# Mutating a minibinder against a THUMP domain-containing protein

The starting design was a 75-residue, five-helix minibinder modelled against a THUMP domain-containing protein from the Bacteroidota/Chlorobiota group.

Target: MQSQSLFTRMTGKNVLMSFTGPFDTEVLSIFGKNIENSISQNKKLNKTIFKVFIELAQNVSYYSLEKEMTKKGEKAGVGTFIIQDFNDYYYFVLGNPIDERHEAILRDKCSRINSYDRDGLRAYKRELRKLPPGERGTGNIGLVQAALVSRNPLDYTFIEINDSQSFYIVAVKINKD

Starting design: MTLKELFEEAAKENALVKAVVEVLEESGDFDGFIRDPDKGFSKEVKEKLKAAFKEAYGSGEISKVELLQAFLILI

Computed backbone of the complex, before any changes:
């Protein structure tokens, strides 16, 4: 048994899907189609999962400190996602490296999202839509949308990896009922 | 070969497995983990694993990508 296989066995039994690399248009398309068509037998649930995936994956591409030029000439942020299948929910976990500036921004945003009830989240989304596109940034609304669509708070953490960088890790529960 | 022996052999070649084995041995949880690997880790074990994985990254034994993957699994 290979050593990598043993590590995956320790932790990876519930993993339906995973990817590490640049989150470019091709990645979003391939995994998005797989999710929408076949991640579960419930088409409505698959659409919910798809919406959450697209929003969070776009945030990885936008916020990642590490960018790569893919073979097709697209510049995209590098990160990892995992989708886990639990009895009552799917669990989306995404992460990317980040600097102190974006860490401060994302801490504030995630904290605010989790402080709101649903009416507050809808109001916050409306406020963000009113901002000029440059001020909103590509992924500014996506976290709010993920929380709204999933009907669950964001699980998030920041883990320091060296003096200048941390990992941003966000997870969203998507109920199967 | 037992599952415990497989993990101990893998630890010789894989820094992530090594870190898990060492943390579980230190906490006294290794035999419990071998009996039920799917149960996961306690909050205290997870924090120790995060620190051990960061140390492996800082020493160059694992890549940044491997570190991120390991952290996502622990969440």
């Amino acid at each position: 048994m290979q050593s990598q296989s043993l590590f995956t066995r320790m932790t990876g039994k519930n993993v339906l899907m995973s990817f590490t690399g640049p989150f470019d248009t091709e990645v979003l398309s391939i995994f998005g189609k797989n999710i929408e068509n076949s991640i579960s037998q419930n088409k409505k649930l698959n659409k919910t999962i798809f919406k959450v995936f697209i929003e969070l994956a776009q945030n990885v591409s936008y916020y990642s400190l590490e960018k790569e030029m893919t073979k097709k000439g697209e510049k995209a942020g590098v990160g990892t996602f995992i989708i886990q299948d639990f009895n009552d929910y799917y669990y989306f976990v995404l992460g990317n490296p980040i600097d102190e500036r974006h860490e401060a921004i994302l801490r504030d945003k995630c904290s605010r999202i989790n402080s709101y009830d649903r009416d507050g989240l809808r109001a916050y989304k409306r406020e963000l839509r009113k901002l000029p596109p440059g001020e909103r940034g590509t992924g500014n609304i996506g976290l709010v949308q993920a929380a709204l669509v999933s009907r669950n708070p964001l699980d998030y953490t920041f883990i320091e990896i060296n003096d200048s960088q941390s990992f941003y890790i966000v997870a969203v529960k998507i109920n199967k009922d | 070969m037992t599952l415990k022996e497989l993990f101990e052999e893998a630890a010789k070649e894989n820094a992530l497995v090594k870190a898990v084995v060492e943390v579980l041995e230190e906490s006294g949880d290794f035999d419990g983990f071998i009996r039920d690997p799917d149960k996961g880790f306690s909050k205290e074990v997870k924090e120790k694993l995060k620190a051990a994985f960061k140390e492996a990254y800082g020493s160059g034994e694992i890549s940044k990508v491997e570190l991120l993957q390991a952290f996502l699994i622990l969440i």

Binder helix 5 lay across the target's strands, with Leu68, Phe71 and Leu72 on a largely hydrophobic surface that included target Val93, Phe167 and Ile169. Helix 4 met target Ile159 to Ile161, while helices 1–3 gathered around a helix bearing target Phe7 and Met10.

All structures and mutation effects were computational predictions, not measurements. Each candidate was compared with its parent, the best design so far. Residues belong to the binder unless marked as the target's.

## Helix 5 and its neighbouring helices

The first candidate, Phe53→Trp with Phe71→Leu, underperformed badly in silico. Phe53 in helix 4 had only grazed target Phe7, whereas Phe71 had covered target Ile159, Phe167 and Ile169. No reliable pose emerged. Leucine may have underfilled that patch, or tryptophan may have crowded the binder's fold.

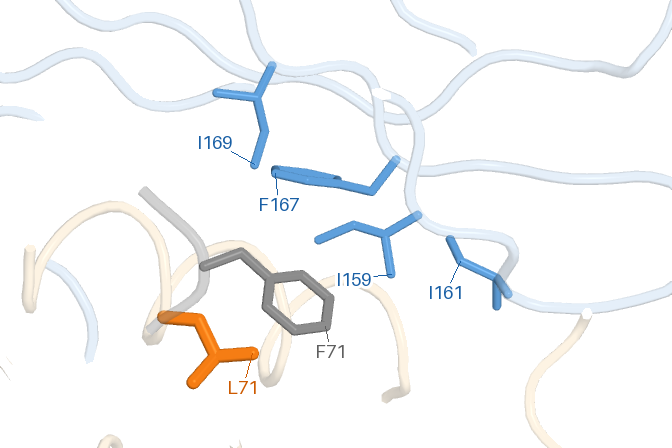
Phe71→Leu, with the old side chain gray, the new one orange, and target Ile159, Phe167 and Ile169 blue. These views use one predicted model apiece and draw its polar contacts as dashes; the description keeps to bonds found in a majority of the models.

Leu68→Phe with Leu72→Phe was predicted to be tolerated, without displacing the parent. Position 68 kept target Phe167 but traded its other partners for target Val78 and Pro97. Phe72 retained leucine's contacts and added target Ile82, Gly95 and Phe167. The strands apparently had room for rings without rewarding the bulk.

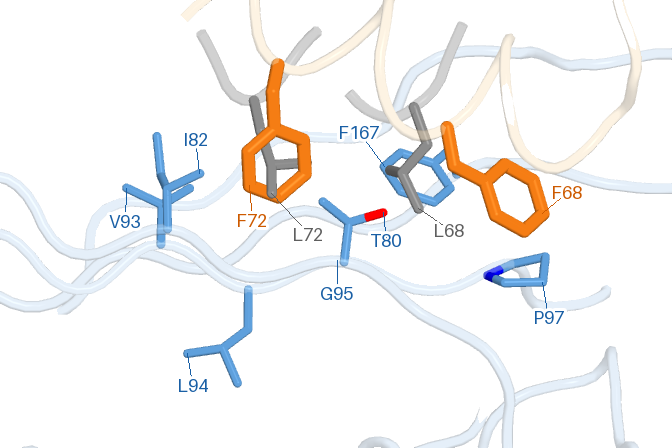
Leu68→Phe and Leu72→Phe beside target Ile82, Val93, Pro97 and Phe167.

Leu16→Asn and Asp38→Pro together were predicted to weaken binding. Leu16 in helix 2 had rested on target Phe7, while loop residue Asp38 had no lasting contact. The candidate could not be placed confidently, leaving lost hydrophobic packing and a stiffened loop as possible causes.

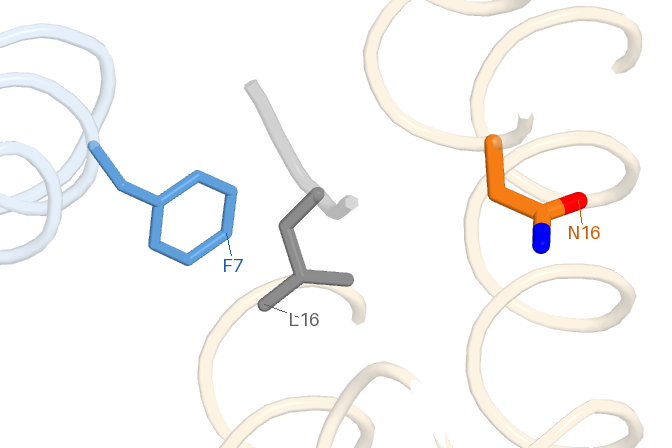
Leu16→Asn, overlaid on the parent's pose, near target Phe7.

Weaker binding was also predicted for Ala10→Leu with Val20→Met. Ala10 in helix 1 had brushed target Leu6, and Val20 in helix 2 had leaned on target Met10. Larger side chains may have fitted poorly here, but the pose was too uncertain to tell.

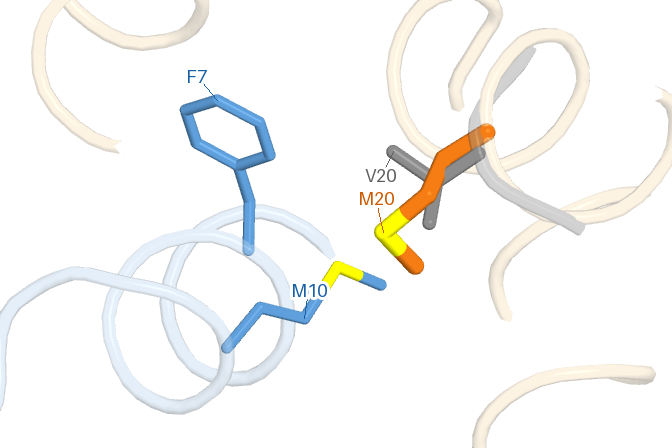
Val20→Met, overlaid on the parent's pose, near target Phe7 and Met10.

At the C-terminus, Ile73→Trp with Ile75→Val was predicted to diminish binding. Position 73 still met target Phe7 and Thr11, and position 75 still met target Ile169. One side chain grew and the other shrank, but the contacts did not explain the decline.

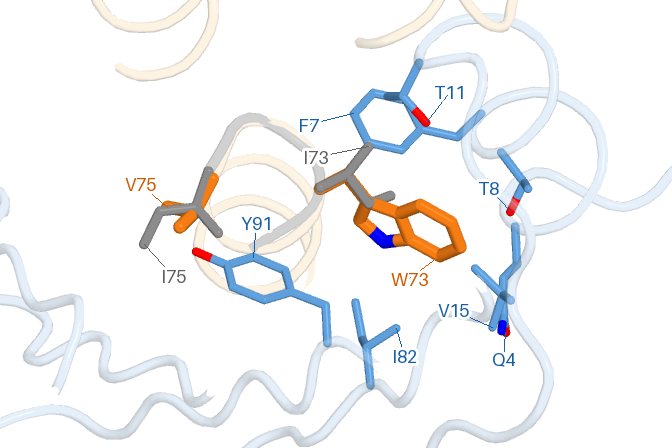
Ile73→Trp and Ile75→Val with target Phe7, Thr11, Ile82 and Tyr91.

Combining Leu16→Val with Tyr57→Thr was predicted to be severely damaging. In the parent, Leu16 had touched target Phe7, and Tyr57 in helix 4 had lain against target Ile161. No dependable pose resulted. Both replacements were shorter and β-branched, which could have cost reach or helix stability.

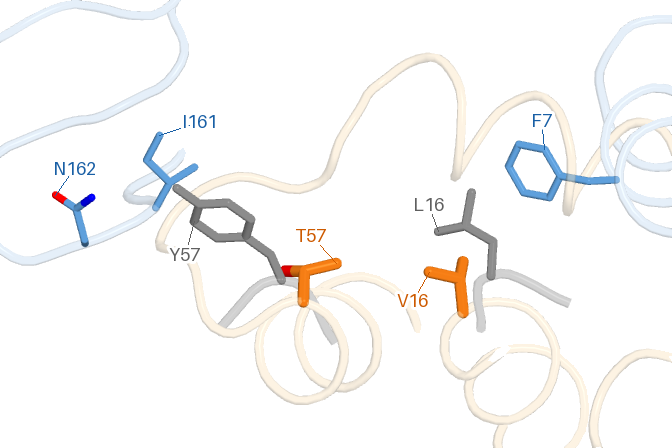
Leu16→Val and Tyr57→Thr, overlaid on the parent's pose, with target Phe7, Ile161 and Asn162.

## Helix 3, its loop and the strand-facing side

Phe33→Tyr with Pro37→Lys outperformed the starting design in silico and became the parent. Phe33 in helix 3 had pressed against target Met10; Tyr33 only skimmed target Met10 and Thr11. In the following loop, Lys37 hydrogen-bonded to the backbone of target Met10, which proline, lacking a donor, had merely grazed. The pose shifted: Ala10 replaced Val17 and Val20 on target Met10, Phe41 reached target Thr11, and Ile73 reached target Gly12. The new bond may have helped, though neither mutation was tested alone.

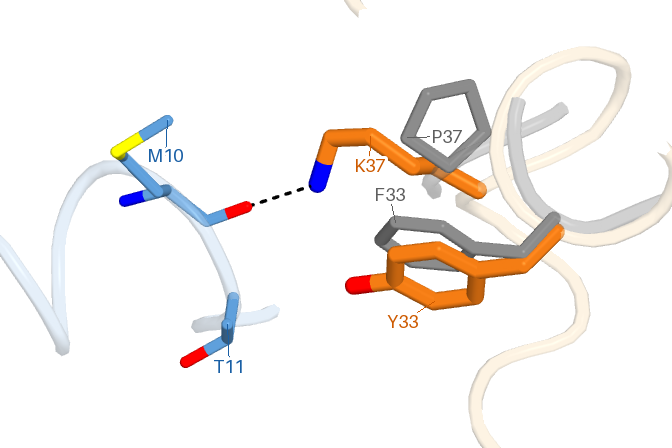
Phe33→Tyr and Pro37→Lys beside target Met10 and Thr11.

A candidate carrying Phe30→Tyr and Leu68→Asn was predicted to bind far more weakly. Position 30 in helix 3 had no persistent target contact before or after. Leu68 had spanned target Gly79, Thr80, Gly95, Phe167 and Ile169. Polar Asn68 retained only target Phe167, which Lys64 and Leu67 left and Leu72 joined. These changes could not be separated from a possible effect of Tyr30 within the binder.

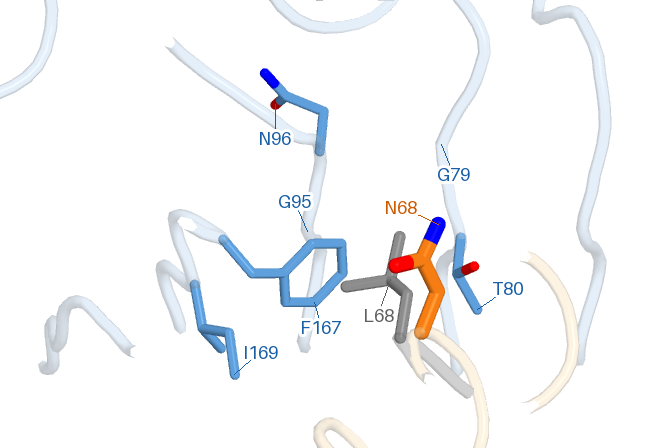
Leu68→Asn among target Gly79, Thr80, Gly95, Phe167 and Ile169.

## The edges of the interface

Leu6→Glu with Val65→Leu underperformed in silico. Position 6 in helix 1 went from brushing target Met10 to brushing target Phe7, and position 65 in helix 5 moved from target Thr20 to target Ile82. As the pose shifted, Leu16 and Val17 came off target Phe7. A charge near hydrophobic residues, or leucine's longer reach, may have disturbed the fit.

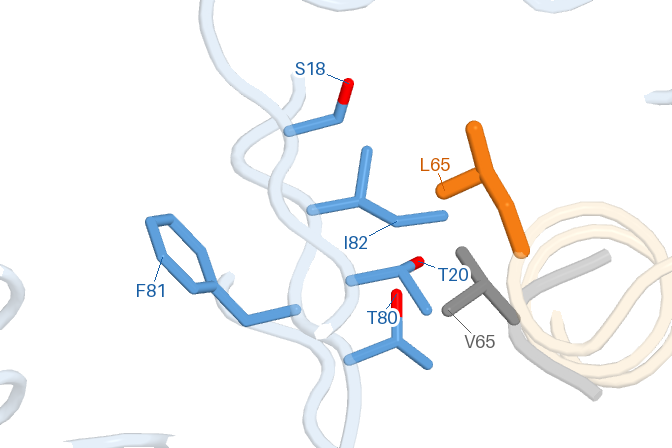
Val65→Leu near target Thr20, Thr80 and Ile82, with the parent overlaid on the new pose.

Predicted binding was essentially unchanged by Phe7→Met with Gln69→Glu, so the parent stayed. Met7 in helix 1 preserved the hydrophobic contact with target Met10. Position 69 in helix 5 exchanged its hydrogen bond to target Thr20 for bonds to target Ser5 and Thr8, plausibly an even trade of hydroxyl partners.

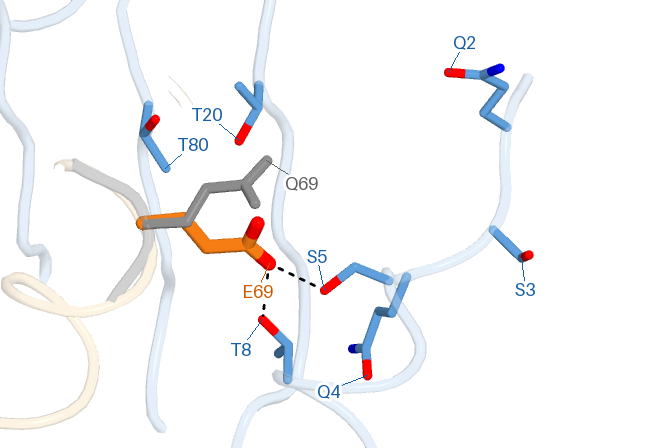
Gln69→Glu with target Ser5, Thr8 and Thr20.

Pairing Leu16→Tyr with Lys37→Asn was predicted to be damaging. The binder adopted a different pose, with position 16 moving from target Phe7 to target Met10. The shorter Asn37 lost the bond to the target Met10 backbone and only grazed target Leu6 and Arg9. Either mutation could have driven the rearrangement.

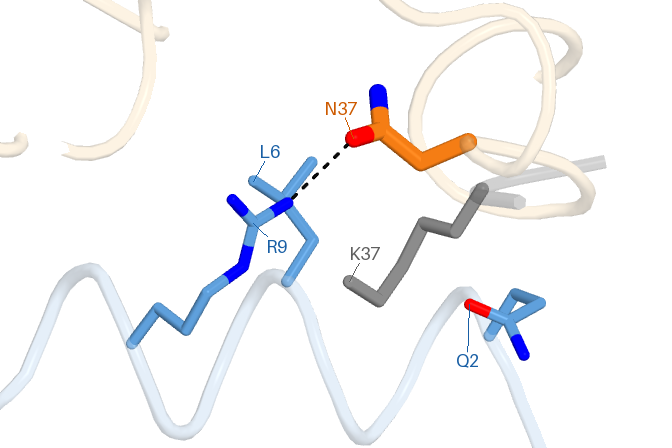
Lys37→Asn near target Gln2, Leu6 and Arg9, with the parent overlaid on the new pose.

## Across the target's strands and loops

Gly58→Glu with Leu68→Asn was predicted to boost binding greatly, and both mutations were carried forward. Position 58 in helix 4 made no steady target contact in either form, and Asn68 again kept only target Phe167. The pose shifted, bringing binder Phe7 onto target Thr11 and Gly12 and moving Leu16 from target Phe7 to target Leu6. Glutamate may have steadied the helix relative to flexible glycine. Since Asn68 had fared badly alongside Tyr30, the partner mutation evidently mattered, but neither change was isolated.

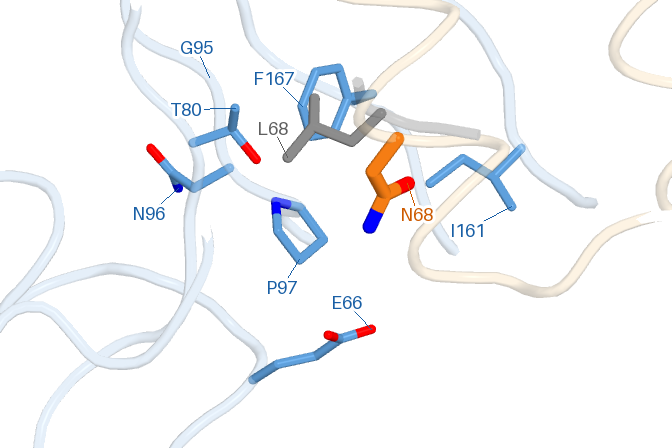
Leu68→Asn with target Glu66, Thr80, Gly95 and Phe167.

Against this new parent, Lys54→Leu with Asn68→Ile underperformed sharply in silico. In helix 4, leucine could not reproduce lysine's hydrogen bond to the target Glu160 backbone. Ile68 added target Thr80, Ile82 and Ile169, but in a different pose. The extra hydrophobic contact apparently did not offset the lost bond or the repositioning.

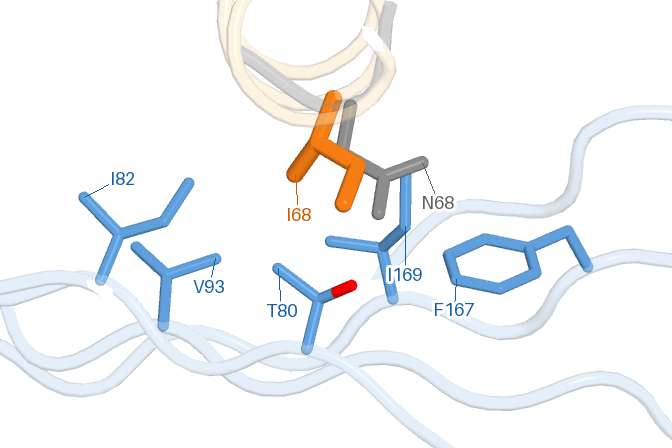
Asn68→Ile near target Thr80, Ile82, Phe167 and Ile169, with the parent overlaid on the new pose.

Much weaker binding was predicted for Tyr33→Arg with Ile73→Leu. In the parent, Tyr33 had nestled against target Thr11 and Lys13 and hydrogen-bonded to both; Arg33 scarcely reached target Met10 and Thr11. As the pose shifted, position 73 left target Met10 and Thr11 for target Phe7 and Ile82, gaining a backbone bond to target Lys13. Flexible, charged arginine may have substituted poorly for the ring, though Leu73 could also have contributed.

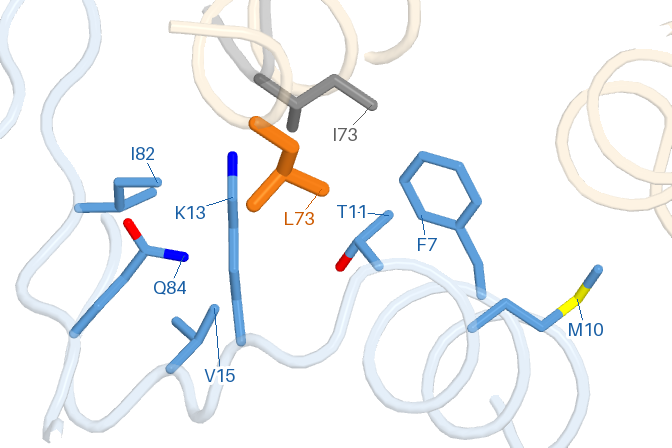
Ile73→Leu among target Phe7, Met10, Thr11, Lys13 and Ile82.

Lys37→Asn with Leu72→Met was predicted to be tolerated but was not adopted. Asn37 kept the main-chain bond to target Lys13, which presumably did not require lysine, although the loop lost target Phe86 and Asn87. Met72, still hydrophobic, preserved much of leucine's packing, including target Val93, Leu94 and Phe167.

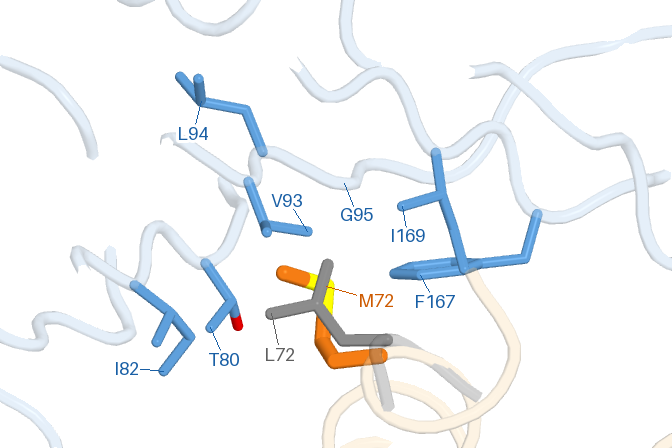
Leu72→Met against target Thr80, Val93, Leu94 and Phe167.

## The whole interface

The best design carried Phe33→Tyr, Pro37→Lys, Gly58→Glu and Leu68→Asn. It far outperformed the start in silico, with a confidently modelled interface.

Final design: MTLKELFEEAAKENALVKAVVEVLEESGDFDGYIRDKDKGFSKEVKEKLKAAFKEAYESGEISKVELNQAFLILI

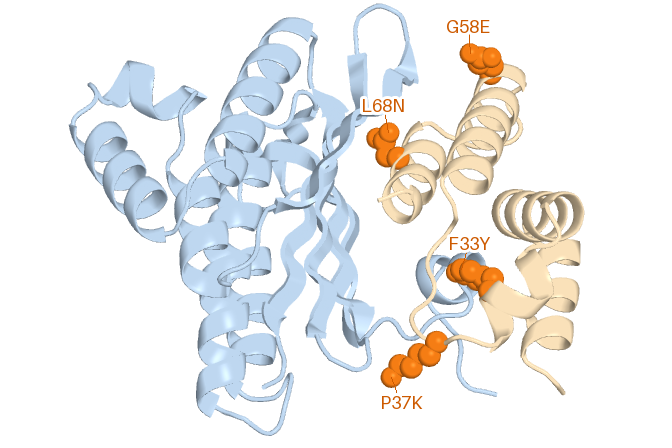
The final complex, with the target pale blue, the binder pale orange and the mutated side chains as orange spheres.

The predictions favored hydrophobic cover for the target's strands: Phe71 on target Ile159 and Phe167, Ile75 on target Val93 and Ile169, and leucine at 72, where phenylalanine and methionine were tolerated. Around target Met10, they favored Leu16, Ile73 and phenylalanine or methionine at 7.

Polar anchors bordered this packing. Tyr33 and the backbones of residues 36 and 37 held target Lys13, Lys54 bonded to target Glu160, and Lys64, never varied, paired with target Glu66. Asn68 was favored only alongside Glu58.

Because every mutation came paired, the cautions remained tentative. The predictions argued against replacing Leu16, shrinking Phe71 or Tyr57, putting leucine at 54 or arginine at 33, and assuming that more hydrophobic contact at 68 would help.